# Fitting a helical minibinder to a bacterial DUF6950 protein

How can a binder cover exposed leucines while also satisfying the charged arginines and backbone polar groups beside them? This is the problem posed by a site on a bacterial DUF6950 domain-containing protein.

Target sequence: MNKLELLTDFLNEHRDKLFETGQNDCALFISDWFRLLTGIDFSCEFRGCYSSDAGSAKLIAEKGYGDLFGLVSTVLDEHGVRLDSPLSAQRGDIAWCKRGDVTLCGIVGGDGIYALSTDGLVCVPLRFASVAWRVELGERCSVVR

Starting binder: QSGLFGISEEVLSELKKYLRAKQYDEAAKVAVANGIDLFDLKEVLFNLDLDDDEMNAAYDVLKKLYQEYKRKNQ

Computed backbone of the complex, before any changes:
């Protein structure tokens, strides 16, 4: 199954999931996509270990990442390629979005950038992306031959 | 907000028609005339049933023509 087919299936699966801090939230949404692409679970020490935004922020800081951007950028810079511009994004790329005080981390798709919010799966315009990364699909997940 | 939200269905349909036909010069003119930016154009391309290689090739041509017409019409 190619990356675009995986993305379609992934987004469809997440349309029905409820937001739950520490189990299925904005950061864990990105972690699940990253794991699907690479087999690496950077959230294994976080899932189920916090139940509030303050709790997650504290855990991230204790692990030495500073904040969520620090965690996400450290992992994606190591395992993917930071794009020279968000305009270079392709479907399946991971984007950090910043507009005023609002921040989101999402996945580039057909209608913009998809992110999991307290209102469920939302989509924001591509122009909201300030940083984007490309993560290549690993060969060990090539079940569709 | 979606990059497609502020675009009339008639303009969007015309834009998609030119892009599907690989008439990038005409697509760029429509986009500039209607205040459609490069982020909006990229989102339109994502919806055209193109693979990544096709989309990248289309975007590279479209970006150059768009920037040219944008400068001429400022």
């Amino acid at each position: 199954m190619n990356k675009l087919e995986l993305l379609t299936d992934f987004l469809n699966e997440h349309r029905d999931k409820l937001f739950e801090t520490g189990q299925n939230d904005c950061a864990l949404f990105i972690s699940d996509w990253f794991r699907l692409l690479t087999g690496i679970d950077f959230s294994c020490e976080f899932r189920g270990c916090y139940s509030s935004d303050a709790g997650s922020a504290k855990l991230i800081a204790e692990k030495g990442y500073g904040d969520l951007f620090g965690l996400v950028s450290t992992v994606l810079d190591e395992h993917g390629v930071r794009l020279d511009s968000p305009l270079s994004a392709q479907r399946g790329d991971i984007a950090w979005c910043k507009r005023g005080d609002v921040t989101l981390c999402g996945i580039v798709g057909g209608d913009g950038i998809y992110a999991l919010s307290t209102d469920g799966l939302v989509c924001v315009p591509l122009r909201f992306a300030s940083v984007a990364w490309r993560v290549e699909l690993g060969e060990r997940c090539s079940v569709v031959r | 907000q979606s990059g497609l939200f502020g675009i009339s269905e008639e303009v969007l349909s015309e834009l998609k028609k030119y892009l599907r036909a690989k008439q990038y010069d005409e697509a760029a003119k429509v986009a500039v005339a209607n205040g459609i930016d490069l982020f909006d154009l990229k989102e339109v391309l994502f919806n055209l049933d193109l693979d990544d290689d096709e989309m990248n090739a289309a975007y590279d041509v479209l970006k150059k023509l768009y920037q040219e017409y944008k400068r001429k019409n400022q």

All structures here are computed, and each outcome reflects a model's assessment of the interface rather than a measurement. Each candidate is compared with the parent, the best design so far. Mutations are always in the 74-residue binder.

## Methionine in place of Gln1

Problem: Gln1, at the binder's tip, has no stable target contact. Is predicted binding preserved with methionine here?

Solution: No, it is reduced, and the parent stays. Met1 only grazes target Asp111 and Cys123, which does not explain the decline.

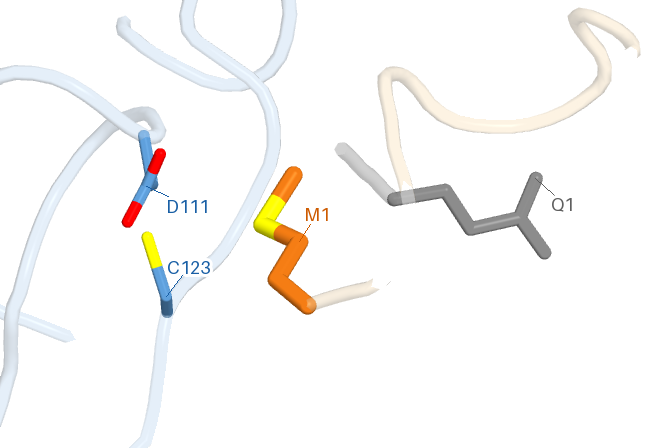
Methionine in place of Gln1 near Asp111 and Cys123, with the old binder laid onto the new pose, the old side chain gray, the new one orange and target residues blue. Only one of the repeated predictions is pictured each time, with dashes for its possible hydrogen bonds; the text follows the consensus of the predictions, so the two can differ.

## Glutamate in place of Asp37

Problem: Loop residue Asp37 forms a salt bridge with target Arg127. Does glutamate leave predicted binding intact?

Solution: No, it impairs it, and the parent stays. Glu37 loses steady contact, although binder Phe5 now meets target Arg127 and binder Glu43 meets target Asp111. The longer side chain may fit poorly here.

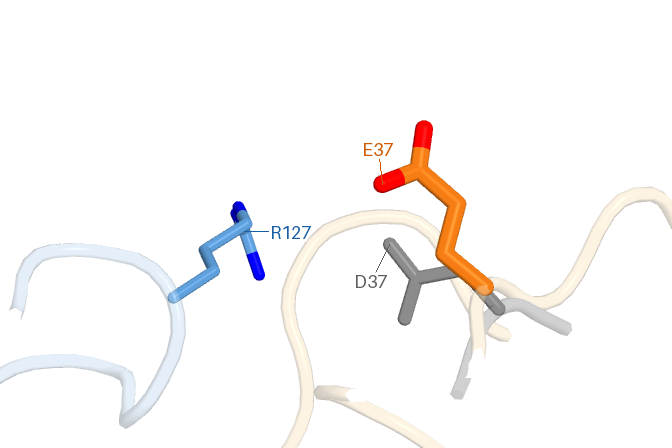
Glutamate in place of Asp37, with target Arg127.

## Methionine in place of Tyr59, lysine in place of Leu65

Problem: In helix 4, Tyr59 brushes target Leu87, while Leu65 has no steady contact. Is this pair expected to raise, lower or maintain affinity?

Solution: It raises predicted affinity, and this candidate becomes the parent. Met59 rests against Leu87, while Lys65 stays uninvolved. Flexible, nonpolar methionine plausibly suits the leucine, but neither mutation is tested alone.

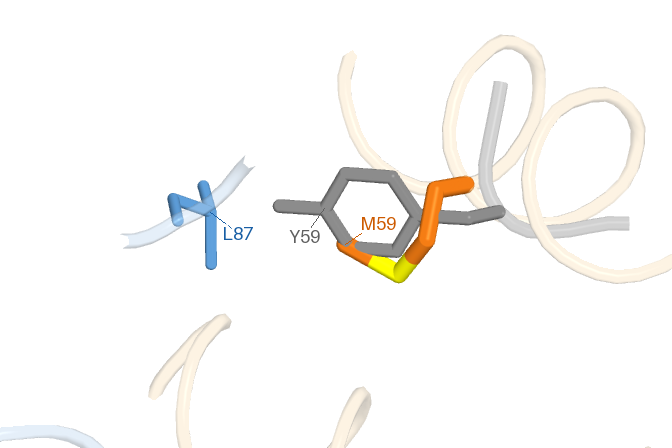
Methionine in place of Tyr59, with target Leu87.

## Aspartate in place of Lys42, valine in place of Glu43

Problem: In helix 3, Lys42 hydrogen-bonds to the target backbone at Leu87 and Ala89 and lies against Leu87 and Leu126. Glu43 touches Leu126 and bonds to its backbone. Do these mutations enhance predicted binding?

Solution: No, they reduce it sharply, and the parent stays. The model cannot place the binder reliably, probably because neither replacement can reproduce those hydrogen bonds.

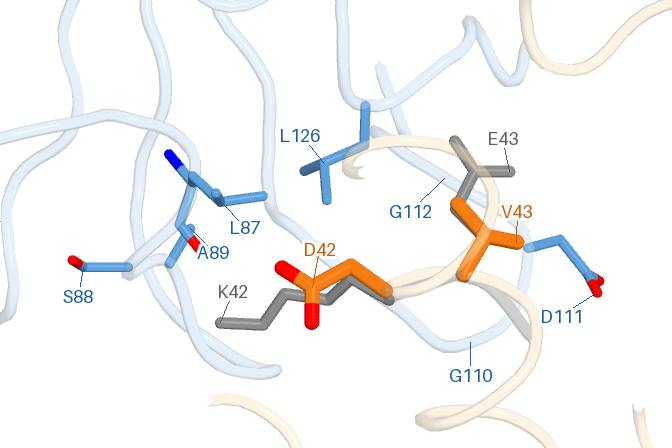
Aspartate in place of Lys42 and valine in place of Glu43, laid onto the parent's pose near target Leu87, Ala89 and Leu126.

## Leucine in place of Asp40, glutamine in place of Glu43

Problem: Asp40, in helix 3, pairs with target Arg127, and Glu43 bonds to the target's Leu126 backbone. Is predicted binding preserved with both replaced?

Solution: No, it is greatly reduced, and the parent stays. No trustworthy pose emerges. Losing two negative charges near an arginine is a likely cause.

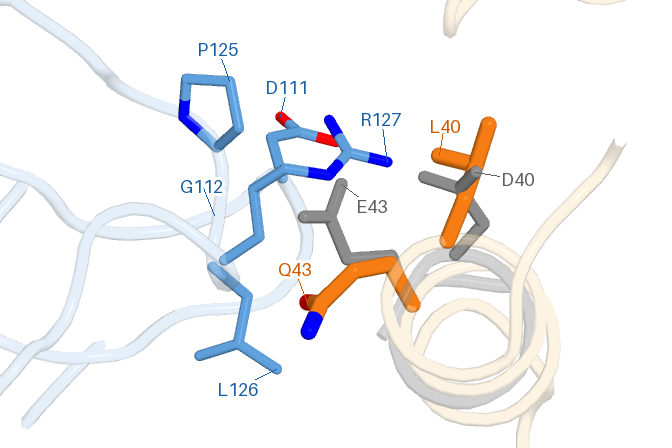
Leucine in place of Asp40 and glutamine in place of Glu43, laid onto the parent's pose near target Leu126 and Arg127.

## Glutamine in place of Asp40

Problem: Asp40 makes a salt bridge to target Arg127. Does glutamine alone leave predicted binding intact?

Solution: No, it impairs it severely, and the parent stays. The pose becomes uncertain. Glutamine is polar but neutral and longer, suggesting that this position needs a short, charged side chain.

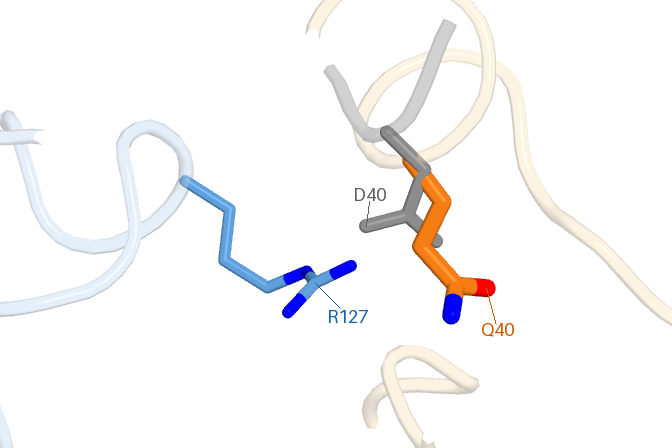
Glutamine in place of Asp40, laid onto the parent's pose beside target Arg127.

## Glutamate in place of Gln1, lysine in place of Glu43

Problem: Gln1 has no lasting contact, while Glu43 bonds to the target's Leu126 backbone. How would you classify this pair's predicted effect on affinity?

Solution: Strongly affinity-reducing in the model, so the parent stays. The binder has no dependable placement. Lys43 is the likelier cause, since lysine cannot accept a hydrogen bond as glutamate does.

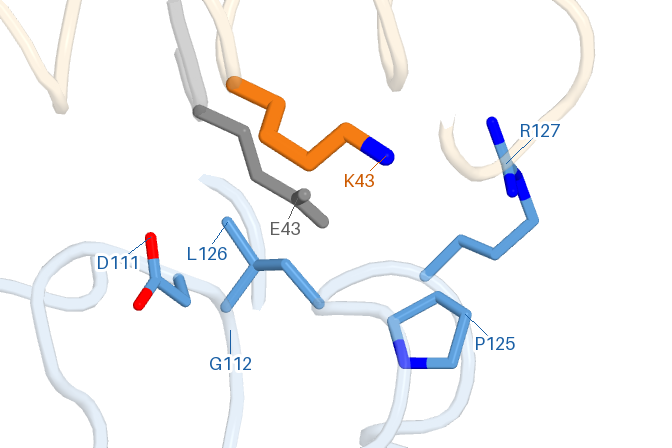
Lysine in place of Glu43, laid onto the parent's pose near target Asp111, Leu126 and Arg127.

## Tyrosine in place of Leu38, lysine in place of Glu43

Problem: Leu38, in helix 3, rests on target Leu87, and Glu43 engages target Leu126. Does this candidate enhance predicted binding?

Solution: No, it reduces it greatly, and the parent stays. The model finds no convincing arrangement. Lys43 again falls under suspicion, leaving the effect of bulky Tyr38 unknown.

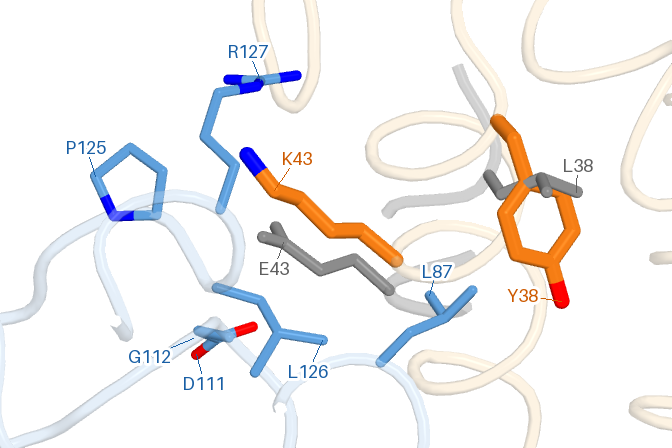
Tyrosine in place of Leu38 and lysine in place of Glu43, laid onto the parent's pose near target Leu87 and Leu126.

## Isoleucine in place of Leu38

Problem: Leu38 makes a nonpolar contact with target Leu87. Is predicted binding preserved with its isomer?

Solution: Preserved and improved, making this the new parent. Ile38 keeps that contact, perhaps with a better fit. Binder Asp37 loses its salt bridge to target Arg127, and binder Asn47 its bond to the target's Gly110 backbone. The contacts do not explain the gain, but both links appear dispensable.

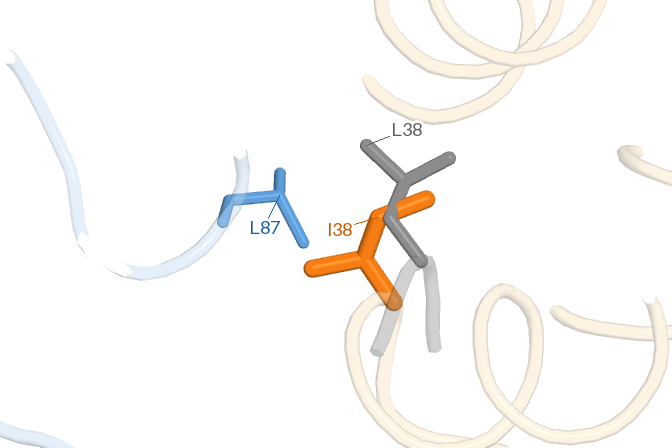
Isoleucine in place of Leu38, with target Leu87.

## Aspartate in place of Ser2, phenylalanine in place of Asp40

Problem: Ser2 skims target Asp111 and Pro125, while Asp40 pairs with target Arg127. Do these mutations leave predicted binding intact?

Solution: No, they impair it badly, and the parent stays. The placement is unreliable. Phe40, like leucine and glutamine, cannot form the salt bridge, and Asp2 might also repel Asp111.

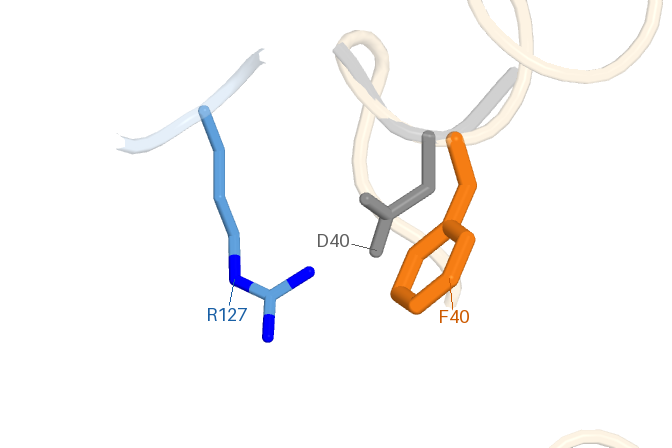
Phenylalanine in place of Asp40, laid onto the parent's pose beside target Arg127.

## Glutamine in place of Lys42, glutamate in place of Met59

Problem: Lys42 bonds to the target backbone at Leu87 and Ala89, and Met59 covers Leu87. Is this pair expected to be affinity-enhancing, affinity-reducing or neutral?

Solution: Predicted affinity falls steeply, and the parent stays. No credible pose results. Gln42 lacks lysine's reach and charge, while Glu59 may bring charge against a leucine. Either could be responsible.

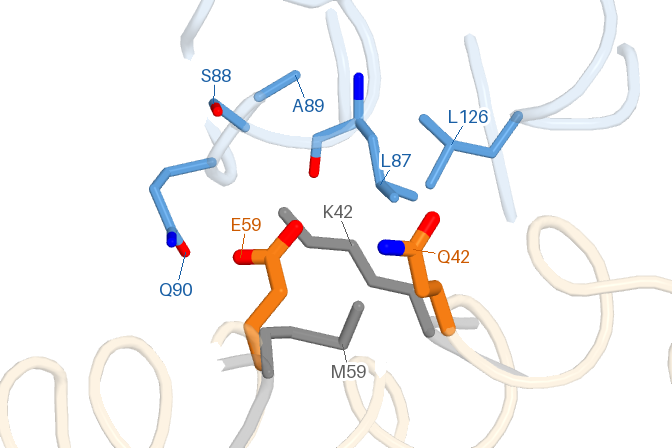
Glutamine in place of Lys42 and glutamate in place of Met59, laid onto the parent's pose near target Leu87 and Ala89.

## Methionine in place of Gln1, valine in place of Met59

Problem: In this parent, Gln1 forms a backbone-to-backbone hydrogen bond with target Cys123, and Met59 contacts target Leu87. Does this candidate enhance predicted binding?

Solution: No, it reduces it substantially, and the parent stays. Met1 loses the bond and only brushes target Asp111 and Cys123, while Val59 still reaches Leu87. Met1 was unfavorable earlier, but the shorter valine may add to the loss.

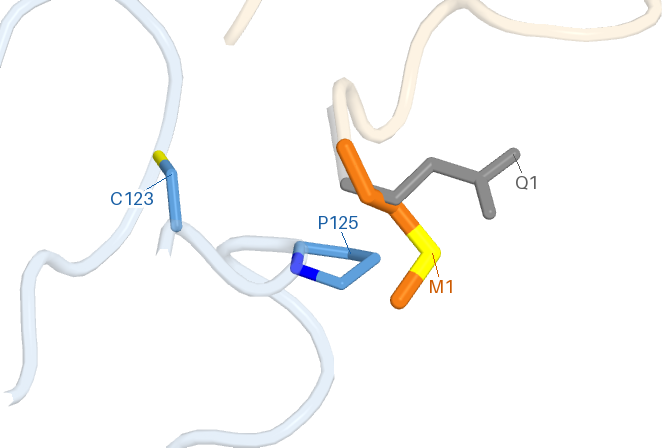
Methionine in place of Gln1, with target Cys123 and Pro125.

## Arginine in place of Lys42, tyrosine in place of Phe46

Problem: Lys42 bonds to the target's Leu87 and Ala89 backbone. Phe46, also in helix 3, lies against target Arg91, Val108 and Gly110. Do these conservative mutations preserve predicted binding?

Solution: No, it drops sharply, and the parent stays. The pose is doubtful. Arginine's broader tip or tyrosine's added hydroxyl may not fit, and their effects cannot be separated.

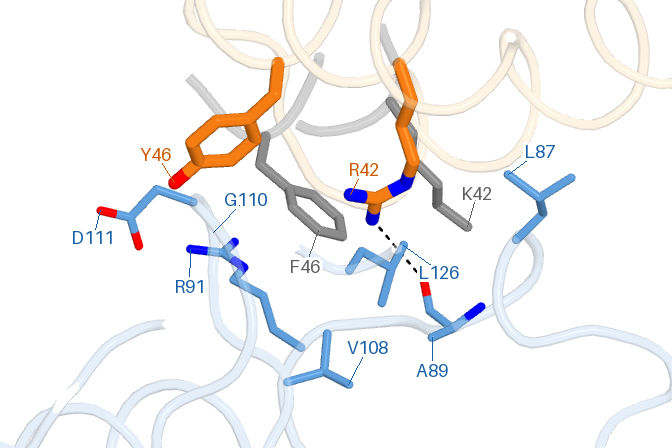
Arginine in place of Lys42 and tyrosine in place of Phe46, with target Leu87, Ala89, Arg91, Val108 and Gly110.

## Asparagine in place of Asp37, phenylalanine in place of Asn56

Problem: Asp37 now only grazes target Arg127, while Asn56, in helix 4, hydrogen-bonds to target Gln90. Does this pair leave predicted binding intact?

Solution: No, it impairs it severely, and the parent stays. The model cannot settle on a placement. Phe56 adds bulk and cannot keep the hydrogen bond, though Asn37 may also contribute.

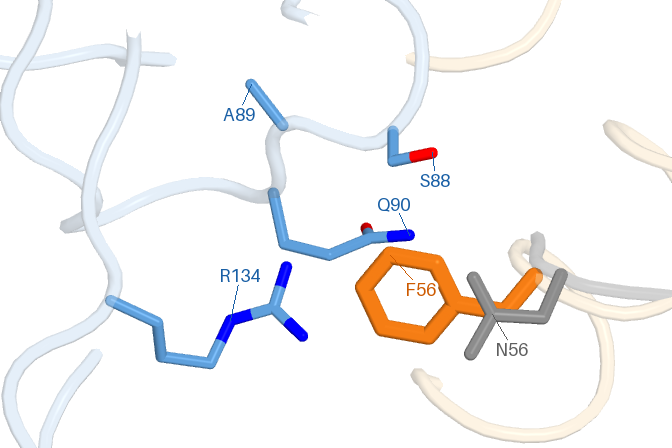
Phenylalanine in place of Asn56, laid onto the parent's pose near target Ala89, Gln90 and Arg134.

## Leucine in place of Lys42

Problem: Lys42 combines backbone hydrogen bonds with packing against target Leu87 and Leu126. How would you classify leucine's predicted effect on affinity?

Solution: Strongly affinity-reducing in the model, so the parent stays. No reliable pose remains. This single mutation suggests that nonpolar contact cannot replace lysine's amino group, which can donate hydrogen bonds to backbone carbonyls.

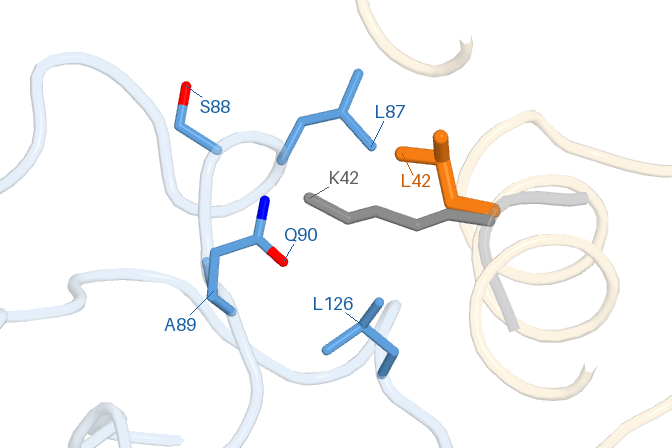
Leucine in place of Lys42, laid onto the parent's pose near target Leu87, Ala89 and Leu126.

## Tyrosine in place of Leu50, aspartate in place of Asn56

Problem: Loop residue Leu50 hydrogen-bonds through its backbone to target Arg91, and Asn56 bonds to target Gln90. Does this candidate enhance predicted binding?

Solution: Yes, it enhances it and becomes the parent. Both bonds persist. Binder Asn47 regains its bond to the target's Gly110 backbone, and the binder's Asp52 backbone gains one to Gln90. This polar network may explain the improvement, but neither mutation can be credited alone.

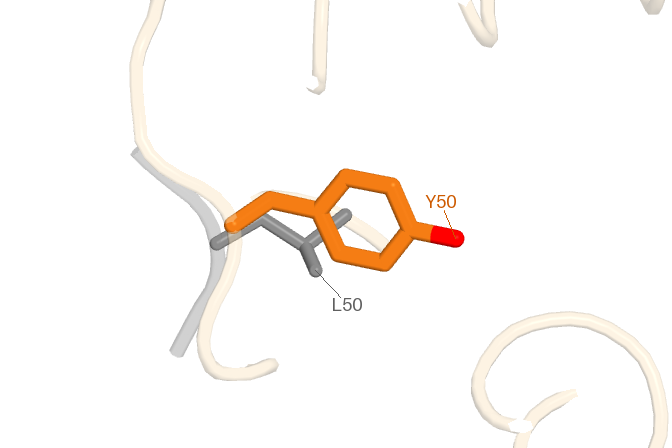
Tyrosine in place of Leu50, with no target residue close enough to be drawn.

## Isoleucine in place of Lys42

Problem: Lys42 still bonds to the target's Leu87 and Ala89 backbone and touches Leu87 and Leu126. Is predicted binding preserved with isoleucine?

Solution: No, it is greatly reduced, and the parent stays. The placement is again uncertain. Like leucine, isoleucine has no side-chain hydrogen-bond donor, the probable reason for the loss.

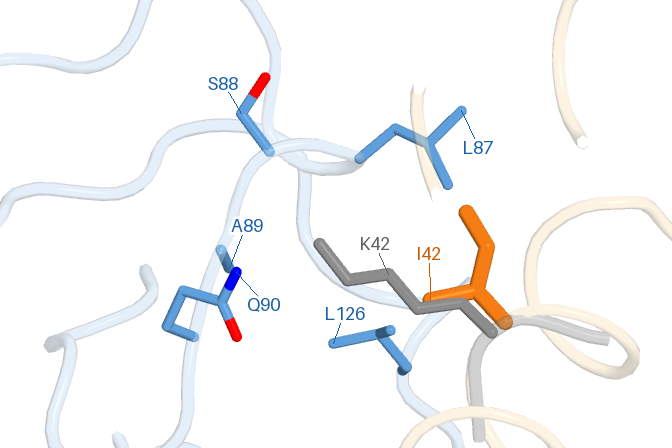
Isoleucine in place of Lys42, laid onto the parent's pose near target Leu87, Ala89 and Leu126.

## The resulting design

The best design carries Ile38, Tyr50, Asp56, Met59 and Lys65. Its predicted binding is far better than the starting binder's, and its interface is modelled with confidence.

Final binder: QSGLFGISEEVLSELKKYLRAKQYDEAAKVAVANGIDIFDLKEVLFNLDYDDDEMDAAMDVLKKKYQEYKRKNQ

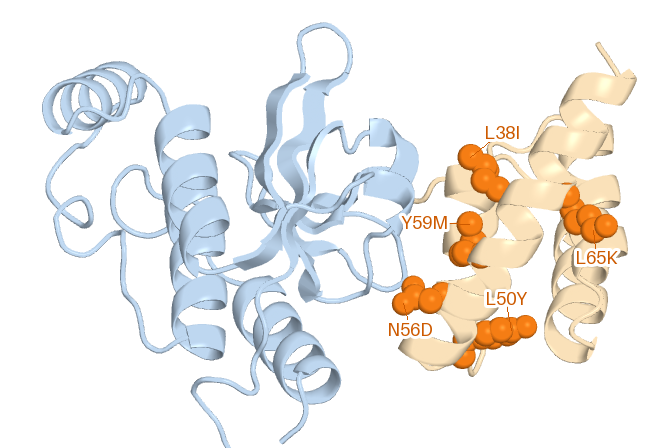
The final complex, with the target pale blue, the binder pale orange and side chains that differ from the start as orange spheres.

## What this target wants

The predictions favor two polar anchors on binder helix 3: Asp40 for target Arg127, and Lys42 for the target's Leu87 and Ala89 backbone. Glu43, bonded to the target's Leu126 backbone, is probably a third, although it is never mutated alone.

They also favor nonpolar cover for target Leu87 from binder Ile38, Phe39 and Met59, with Phe46 lying across target Arg91, Val108 and Gly110. In helix 4, binder Asp52 pairs with target Arg91, and a small polar residue at position 56 bonds to target Gln90.

The predictions argue against neutralizing Asp40, replacing Lys42, lengthening Asp37 or putting methionine first in the chain. Lysine at binder position 43 and phenylalanine at 56 also look risky, though that evidence comes only from paired mutations.